Target, the tRNA(fMet)-specific endonuclease VapC from Pseudomonadota: MSPKYMLDTNMCIFLMKNTPKAVVERFSQHFVGEIVMSAITWAELQRGLGIYQSQADFDKLSAVIKVVPFDDKAGEMFGKMMQAGKFKACFDTLIACHALSLGLTIVTNNVDDFEGFGLVIEDWTK

Starting binder, an antibody Fv: VH: QVQLVQSGAEVKKPGASVKVSCKASGYTFTLGITHWVRQAPGQGLEWMGYINLNTGAIKYAQNFQDRVTMTRDTSISTAYMELSRLRSDDTAVYYCARMKLDPFLFFVFAYWGQGTTVTVSS VL: DIVMSQSPSSLSASVGDRVTITCKSSQSLVLPNGKYNALAWYQQKPGKSPKLLIYWGDTLESGVPDRFSGSGSGTDFTLTISSLQPEDFATYYCQQTLSPPTFGQGTKLEIK

The two are predicted to dock like this:
């Protein structure tokens, strides 16, 4: 199954918390492989391992949401966007450039954080 | 617990249409995703598609895409499946189903309606 | 579509027997992290709706007796009933949950 969506970090946290139920169920209408996360998101989530979420939570999340490596094409997109724009060098910028390099829709409840990259943005909390 | 109650048995002639209803009740989250699965006599199960009662999002199985229509009435937490241009091999029990309420399980059906028998004969 | 094949198509057994039913998929059902399988097992009694027994290939649904177990990985899966009871007379179906759902053709279990 070809990927279509990339989740931001906060959406992954909602899934692991199993709340809100309407958002979680909207996620489950897709087939396995349609929804992925960046390795940048995975790195960000690891800061909470053993503090906010267990290894079992992370095992279940990564079972259905593939962690996609941040590769040279993602890095090239990051460089291009940093040269062209008014973007900060931060996790959200890396994630946005990763989604853009793969032609994926970003799924986030923080729409403002992803504006200006030329991404298709969806907020599944609405 | 989610309960799914379906409309009664139908007898139809070839070329007609049938519309089966499925009402969800018994839990505060009744506007979830309703799947449809059919079973011909003495045969296995065949997934037909789903409708999300909350958003209206629809996906049809390829084999039914030109004949099936799924609709909803959110005020009564009810999904409908309409199958048109009926043939004798559409004779089956039609089930509505809902997935297990787990964020990491896709297409695992924990809740099933009682089934609706549709008989297509001349 | 992923084709699901069950064997045997039917079997007879006595109360107390150990019973195994197999299911083979045309493609691997291993989920992205390599730790889970996208496979479910259902029980269906005559005139009744299917009942979920097992998901992820080996995880028992709440309220299902522990004499039921699932095993296997990739393309080959097994449902085991460790000590058959009279109420286990039914048809059993496997289902892949990785793509548009498809089901095995069923295995009818009859009690001698």
């Amino acid at each position: 199954m070809s990927p279509k969506y990339m989740l931001d970090t906060n959406m992954c946290i909602f899934l692991m918390k199993n709340t809100p139920k309407a958002v979680v169920e909207r996620f489950s209408q897709h087939f396995v492989g349609e929804i992925v996360m960046s390795a940048i998101t995975w790195a960000e989530l690891q800061r909470g391992l053993g503090i906010y979420q267990s290894q079992a939570d992370f095992d279940k999340l990564s079972a259905v949401i593939k962690v996609v490596p941040f590769d040279d094409k993602a890095g090239e997109m990051f460089g291009k966007m940093m040269q062209a724009g008014k973007f900060k060098a931060c996790f959200d910028t890396l994630i946005a450039c990763h989604a853009l390099s793969l032609g994926l829709t970003i799924v986030t409840n923080n729409v403002d954080d992803f504006e200006g990259f030329g991404l298709v943005i969806e907020d599944w909390t609405k | 617990q989610v309960q799914l109650v379906q409309s009664g048995a139908e007898v139809k002639k070839p070329g007609a249409s049938v519309k089966v209803s499925c009402k969800a009740s018994g839990y505060t989250f009744t506007l979830g995703i309703t799947h449809w699965v059919r079973q011909a006599p003495g045969q296995g199960l065949e997934w037909m598609g789903y409708i999300n009662l909350n958003t209206g999002a629809i996906k049809y199985a390829q084999n039914f895409q030109d004949r099936v229509t799924m609709t909803r009435d959110t005020s009564i937490s009810t999904a409908y499946m309409e199958l048109s241009r009926l043939r004798s091999d559409d004779t089956a029990v039609y089930y509505c189903a809902r997935m297990k309420l787990d964020p990491f399980l896709f297409f695992v059906f924990a809740y099933w309606g009682q089934g609706t028998t549709v008989t297509v004969s001349s | 579509d992923i084709v699901m094949s069950q064997s045997p198509s039917s079997l007879s057994a006595s109360v107390g027997d150990r019973v195994t039913i197999t299911c083979k998929s045309s493609q691997s059902l291993v989920l992205p992290n390599g730790k889970y399988n996208a496979l479910a097992w259902y029980q269906q009694k005559p005139g009744k709706s299917p009942k979920l027994l097992i998901y992820w290939g080996d995880t028992l649904e709440s309220g299902v007796p522990d004499r039921f177990s699932g095993s296997g990985s990739g393309t080959d899966f097994t449902l085991t009933i460790s000590s058959l009871q009279p109420e286990d007379f039914a048809t059993y179906y496997c289902q892949q949950t990785l793509s548009p759902p498809t089901f095995g053709q069923g295995t009818k279990l009859e009690i001698k």

The site on VapC was largely helical. In the starting model, VH lay against the helix bearing Lys21, Glu25 and Gln29, while VL met the helix bearing Asp59, Ser62 and Ala63. Both chains reached the loop containing Phe31 and Val32. Binder residues carry a VH or VL label here, and unlabelled residues belong to the target. Numbering runs sequentially along each chain and follows no antibody scheme. All structures and outcomes were computed, with nothing measured in a laboratory. Each candidate was compared with the parent sequence, meaning the best design up to that point.

The first candidate put aspartate in place of VH Thr55, a CDR-H2 residue with no stable hold on the target. Taken on its own, the mutation was predicted to favor binding, and it entered the parent sequence. The aspartate only grazed Arg26, and VL Pro32 lost contact with Val64. Attraction between opposite charges may have helped, although so marginal a contact left the reason uncertain.

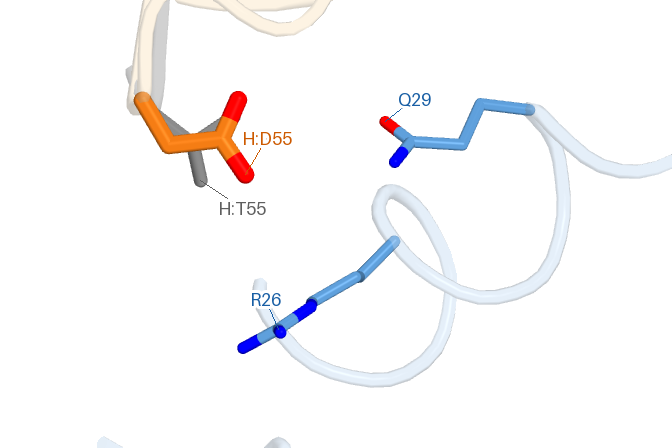
Aspartate in place of VH Thr55, with the old side chain gray, the new one orange, and target Arg26 and Gln29 blue. These views use one predicted model apiece and draw its polar contacts as dashes; the text counts only contacts that most of the models share.

VL Lys35, in CDR-L1, lay against Asp59 and formed a salt bridge with it. With threonine in its place, predicted affinity came out behind that of the parent sequence. Threonine made no lasting contact, and nearby VL Leu31 and VL Tyr36 lost some of their packing. A short, neutral side chain probably could not replace the reach and charge of lysine.

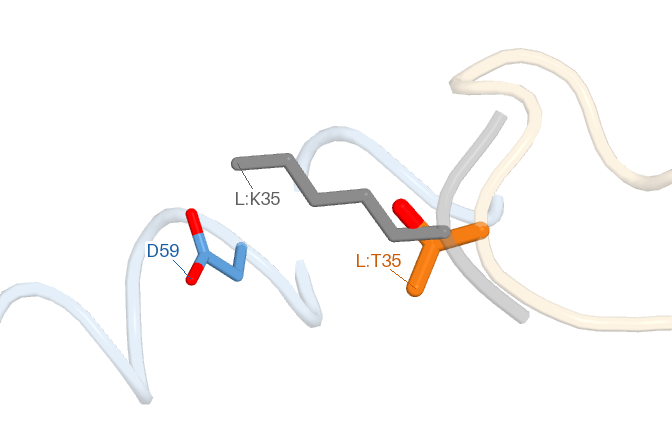
Threonine in place of VL Lys35, shown with target Asp59.

Valine in place of VL Asn33 altered a residue that hydrogen-bonded to Ser62 and the Asp59 backbone while resting against Ser62 and Ala63. The mutation was expected to lower affinity sharply. Valine kept the packing but lost the hydrogen bonds, and several contacts elsewhere disappeared, although VH Asp55 gained a salt bridge to Arg26. The likely cost was the missing amide, since a hydrocarbon side chain cannot satisfy polar partners.

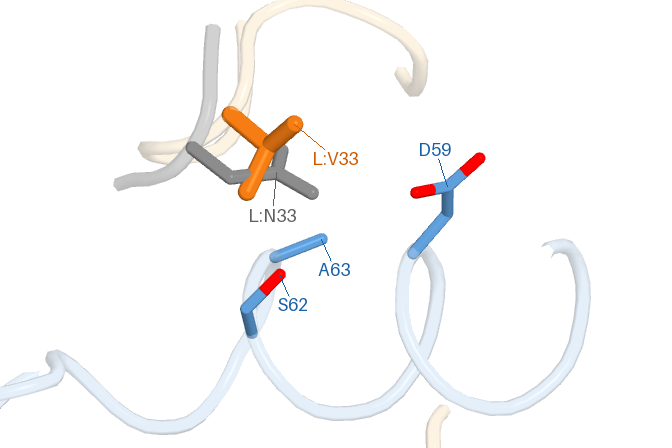
Valine in place of VL Asn33, with target Asp59, Ser62 and Ala63.

VL Tyr36 touched Asp59, Lys60 and Ala63. With phenylalanine in its place, modelled affinity was maintained, and the parent sequence stayed as it was. The new ring met the same residues, suggesting that the hydroxyl contributed little.

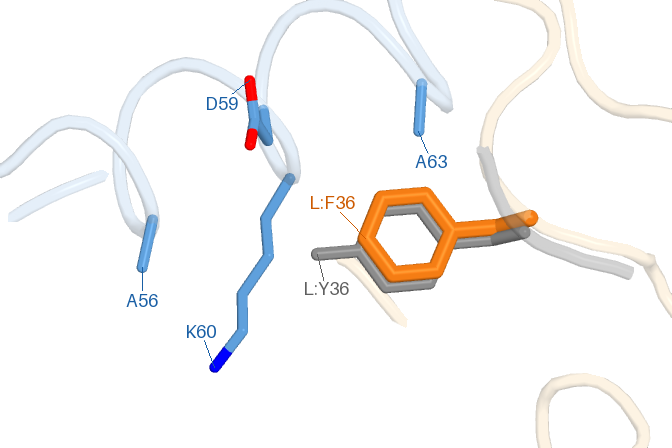
Phenylalanine in place of VL Tyr36, with target Ala56, Asp59, Lys60 and Ala63.

Next came histidine in place of VH Ala57, a CDR-H2 residue that just brushed Gln29. By itself, this mutation appeared binding-neutral in the prediction. Histidine settled against Gln29, but the added contact seemed to be worth little.

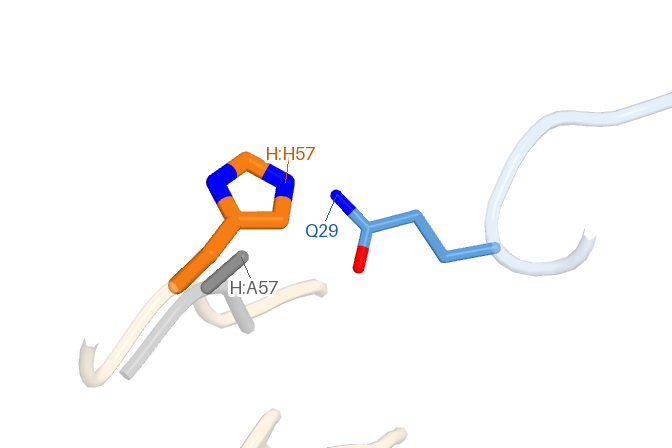
Histidine in place of VH Ala57, shown with target Gln29.

Another candidate put aspartate in place of VL Asn33, the hydrogen-bond partner of Ser62 and the Asp59 backbone. Its computed affinity fell short of the parent sequence. Aspartate retained only the contact with Ala63, and neighboring CDR-L1 residues lost packing against that helix. Aspartate resembles asparagine in shape, but its charged side chain cannot donate a hydrogen bond and may have been repelled by Asp59. Together with the valine result, this pointed to a need for the amide.

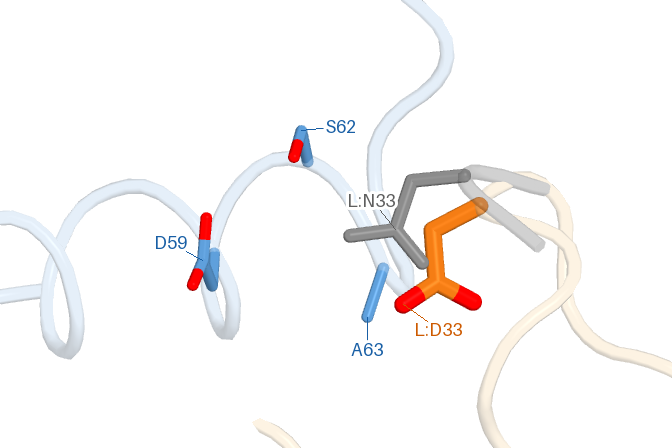
Aspartate in place of VL Asn33, with target Asp59, Ser62 and Ala63.

In CDR-H3, VH Pro103 nestled against Leu15, Asn18 and Val24. Leucine in its place was expected to leave affinity intact. The leucine found no consistent partner. Elsewhere, VH Phe106 lost some packing, and Glu25 exchanged a hydrogen bond with VH Asn54 for one with the VH Ile33 backbone. The contacts did not explain why the losses were tolerated.

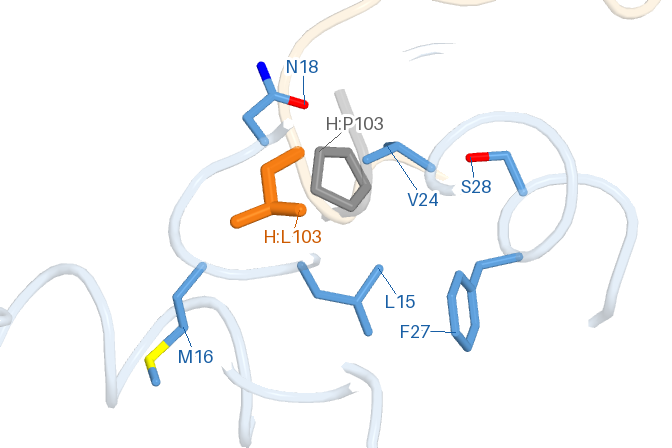
Leucine in place of VH Pro103, with target residues including Leu15, Asn18 and Val24.

VH Tyr50, in CDR-H2, leaned on Gln29 and hydrogen-bonded to its backbone. With arginine in its place, predicted affinity decreased relative to the parent sequence. Arginine made the same kinds of contact, so these offered no explanation. A flexible, charged side chain may have been costlier to hold there than an aromatic ring.

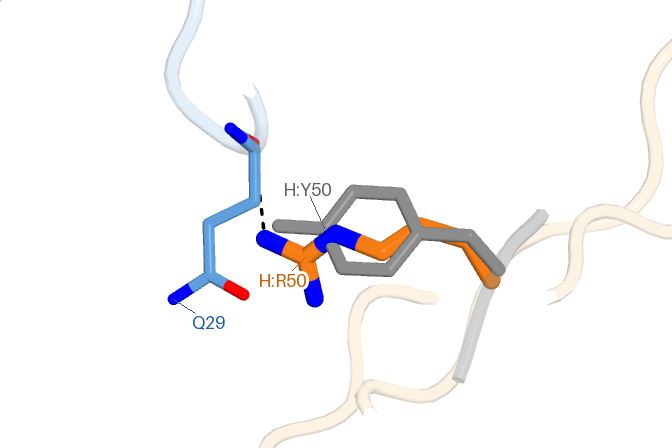
Arginine in place of VH Tyr50, shown with target Gln29.

Isoleucine in place of VH Phe106 changed a CDR-H3 residue that touched Phe27, His30, Phe31, Val32 and Val64. This mutation alone was predicted to strengthen binding, and it joined VH Asp55 in the parent sequence. Isoleucine kept only the contact with Phe27, and VL Tyr36 lost its packing against Lys60. The smaller hydrophobic side chain may have fitted with less strain, but the contacts themselves did not account for the gain.

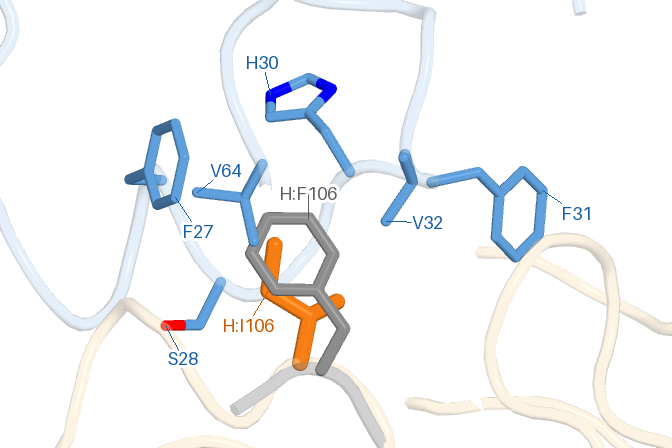
Isoleucine in place of VH Phe106, with target Phe27, Ser28, His30, Phe31, Val32 and Val64.

VH Ile33, in CDR-H1, sat against Glu25, Ser28 and Gln29. The candidate with phenylalanine in its place trailed the new parent sequence in computed affinity. The ring touched the same residues, and some contacts formed elsewhere. However, VH Asn52 and VH Asn54 lost their hydrogen bonds to Gln29 and Glu25, respectively, and VH Tyr50 no longer packed against Gln29. The bulky ring probably disturbed the seating of CDR-H2.

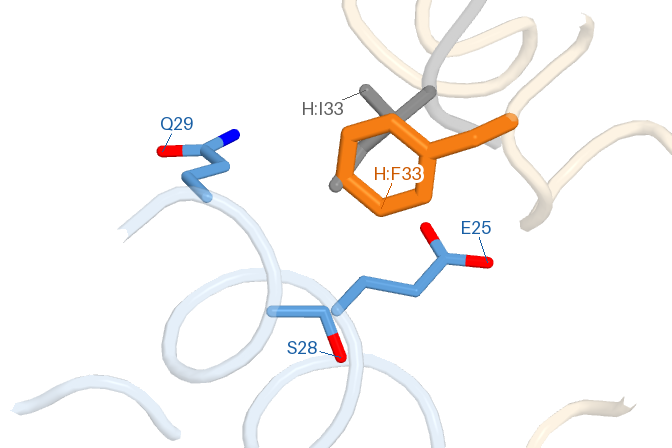
Phenylalanine in place of VH Ile33, with target Glu25, Ser28 and Gln29.

Leucine was then put in place of VH Ile33, on the same patch of helix. It was expected to leave affinity about the same. Leucine held Ser28 and Gln29 but released Glu25, while VH Leu31 gained contact with Lys21. The CDR-H2 hydrogen bonds survived, consistent with a position suited to a medium-sized aliphatic side chain.

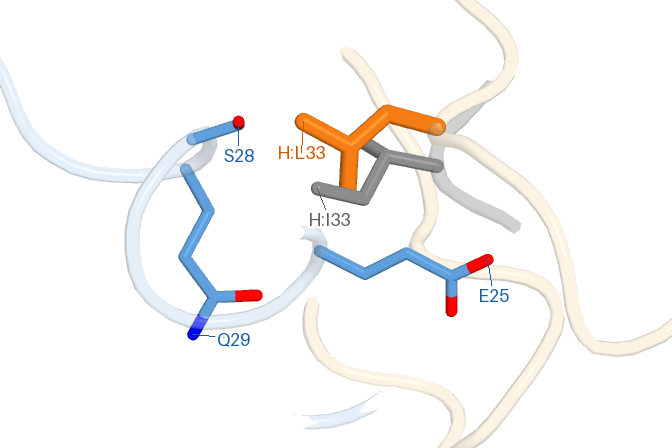
Leucine in place of VH Ile33, with target Glu25, Ser28 and Gln29.

VH Phe107, in CDR-H3, rested on Phe31. With glycine in its place, modelled affinity held at the level of the parent sequence. Glycine had no persistent contact, and VH Leu101 lost its packing against Lys21 and Glu25. The aromatic contact was apparently dispensable in this background.

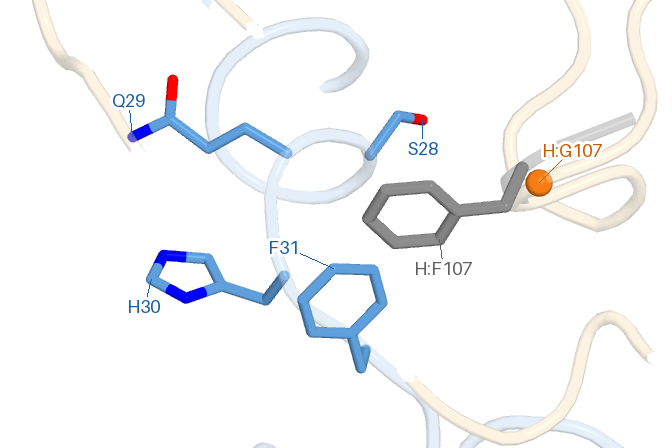
Glycine in place of VH Phe107, with target Ser28, Gln29, His30 and Phe31.

Tyrosine in place of VL Ser99 enlarged a CDR-L3 residue that scarcely reached Phe31. Considered alone, the mutation was predicted to be neutral. Tyrosine packed against Phe31, but VL Pro100 lost that partner and VH Leu101 lost Glu25, so gains and losses may have cancelled.

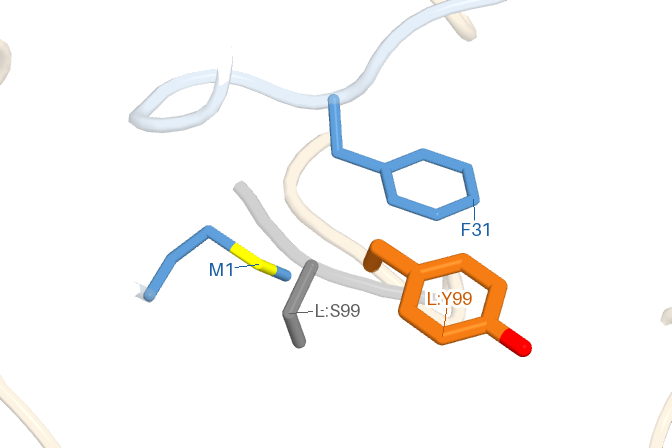
Tyrosine in place of VL Ser99, with target Met1 and Phe31.

VH Ala57 still only skimmed Gln29 when valine was put in its place. This candidate came out even with the parent sequence in predicted affinity. Like histidine, valine made fuller contact with Gln29, again suggesting that extra packing there mattered little.

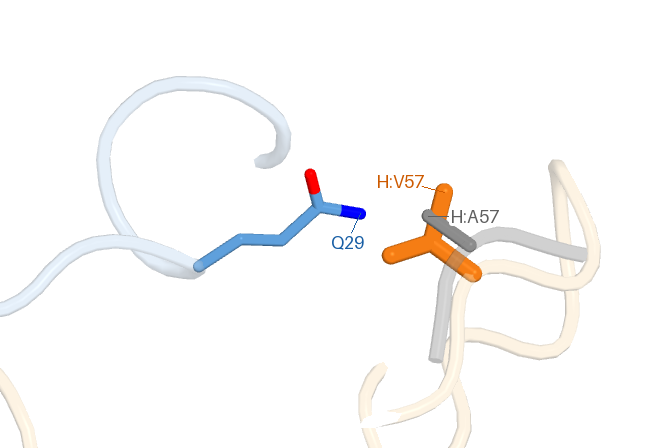
Valine in place of VH Ala57, shown with target Gln29.

Phenylalanine in place of VL Tyr36 recurred in the parent sequence carrying VH Ile106, where the tyrosine touched Asp59 and Ala63. The mutation was expected to preserve affinity. Those contacts remained, so the ring again seemed sufficient without its hydroxyl.

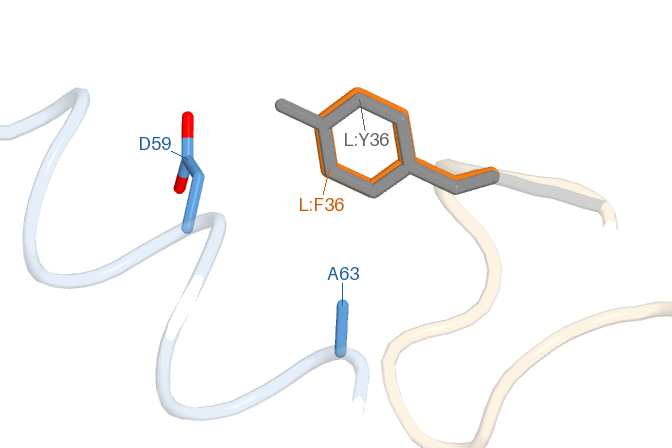
Phenylalanine in place of VL Tyr36, with target Asp59 and Ala63.

Isoleucine in place of VH Phe107 exchanged the ring lying on Phe31 for a branched side chain. Computed affinity stayed close to that of the parent sequence. Isoleucine still met Phe31, CDR-H1 gained contacts with Lys21, Val24 and Glu25, and VH Leu101 lost Glu25. As glycine had also been tolerated, this position probably depended little on its side chain.

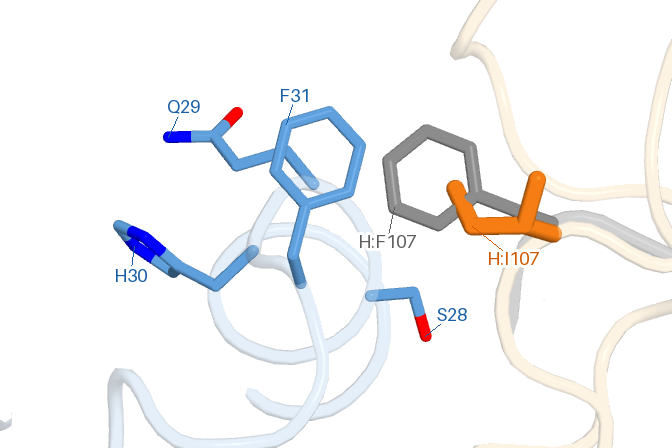
Isoleucine in place of VH Phe107, with target Ser28, Gln29, His30 and Phe31.

The best design overall carried aspartate in place of VH Thr55 and isoleucine in place of VH Phe106. It was predicted to bind far better than the starting binder, and its interface was modelled with confidence.

Its sequence: VH: QVQLVQSGAEVKKPGASVKVSCKASGYTFTLGITHWVRQAPGQGLEWMGYINLNDGAIKYAQNFQDRVTMTRDTSISTAYMELSRLRSDDTAVYYCARMKLDPFLIFVFAYWGQGTTVTVSS VL: DIVMSQSPSSLSASVGDRVTITCKSSQSLVLPNGKYNALAWYQQKPGKSPKLLIYWGDTLESGVPDRFSGSGSGTDFTLTISSLQPEDFATYYCQQTLSPPTFGQGTKLEIK

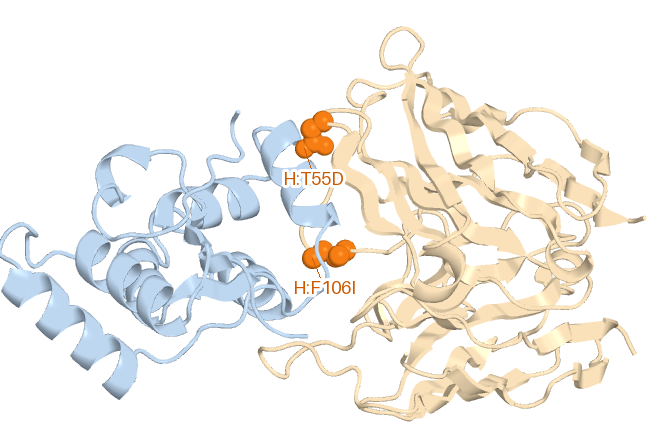
The whole final complex, with the target pale blue, the binder pale orange, and the changed side chains VH Asp55 and VH Ile106 as orange spheres.

Against this target, the predictions favored specific polar groups in CDR-L1: the amide of VL Asn33 for Ser62 and the Asp59 backbone, and the long, positive side chain of VL Lys35 for Asp59. Along the helix from Glu25 to Gln29, they favored isoleucine or leucine at VH 33 and tyrosine at VH 50, with the nearby CDR-H2 hydrogen bonds intact. They also preferred aspartate at VH 55, near Arg26, and isoleucine over phenylalanine at VH 106, against Phe27. VH Phe104 contacted Lys60, Leu61 and Val64, but its importance went untested.

Either aromatic ring served at VL 36, and the mutations tried at VH 57, VH 103, VH 107 and VL 99 made little predicted difference, even when they added contacts. The changes to avoid, according to the predictions, were removing the amide at VL 33, using a short neutral residue at VL 35, putting arginine at VH 50, and placing a bulky ring at VH 33.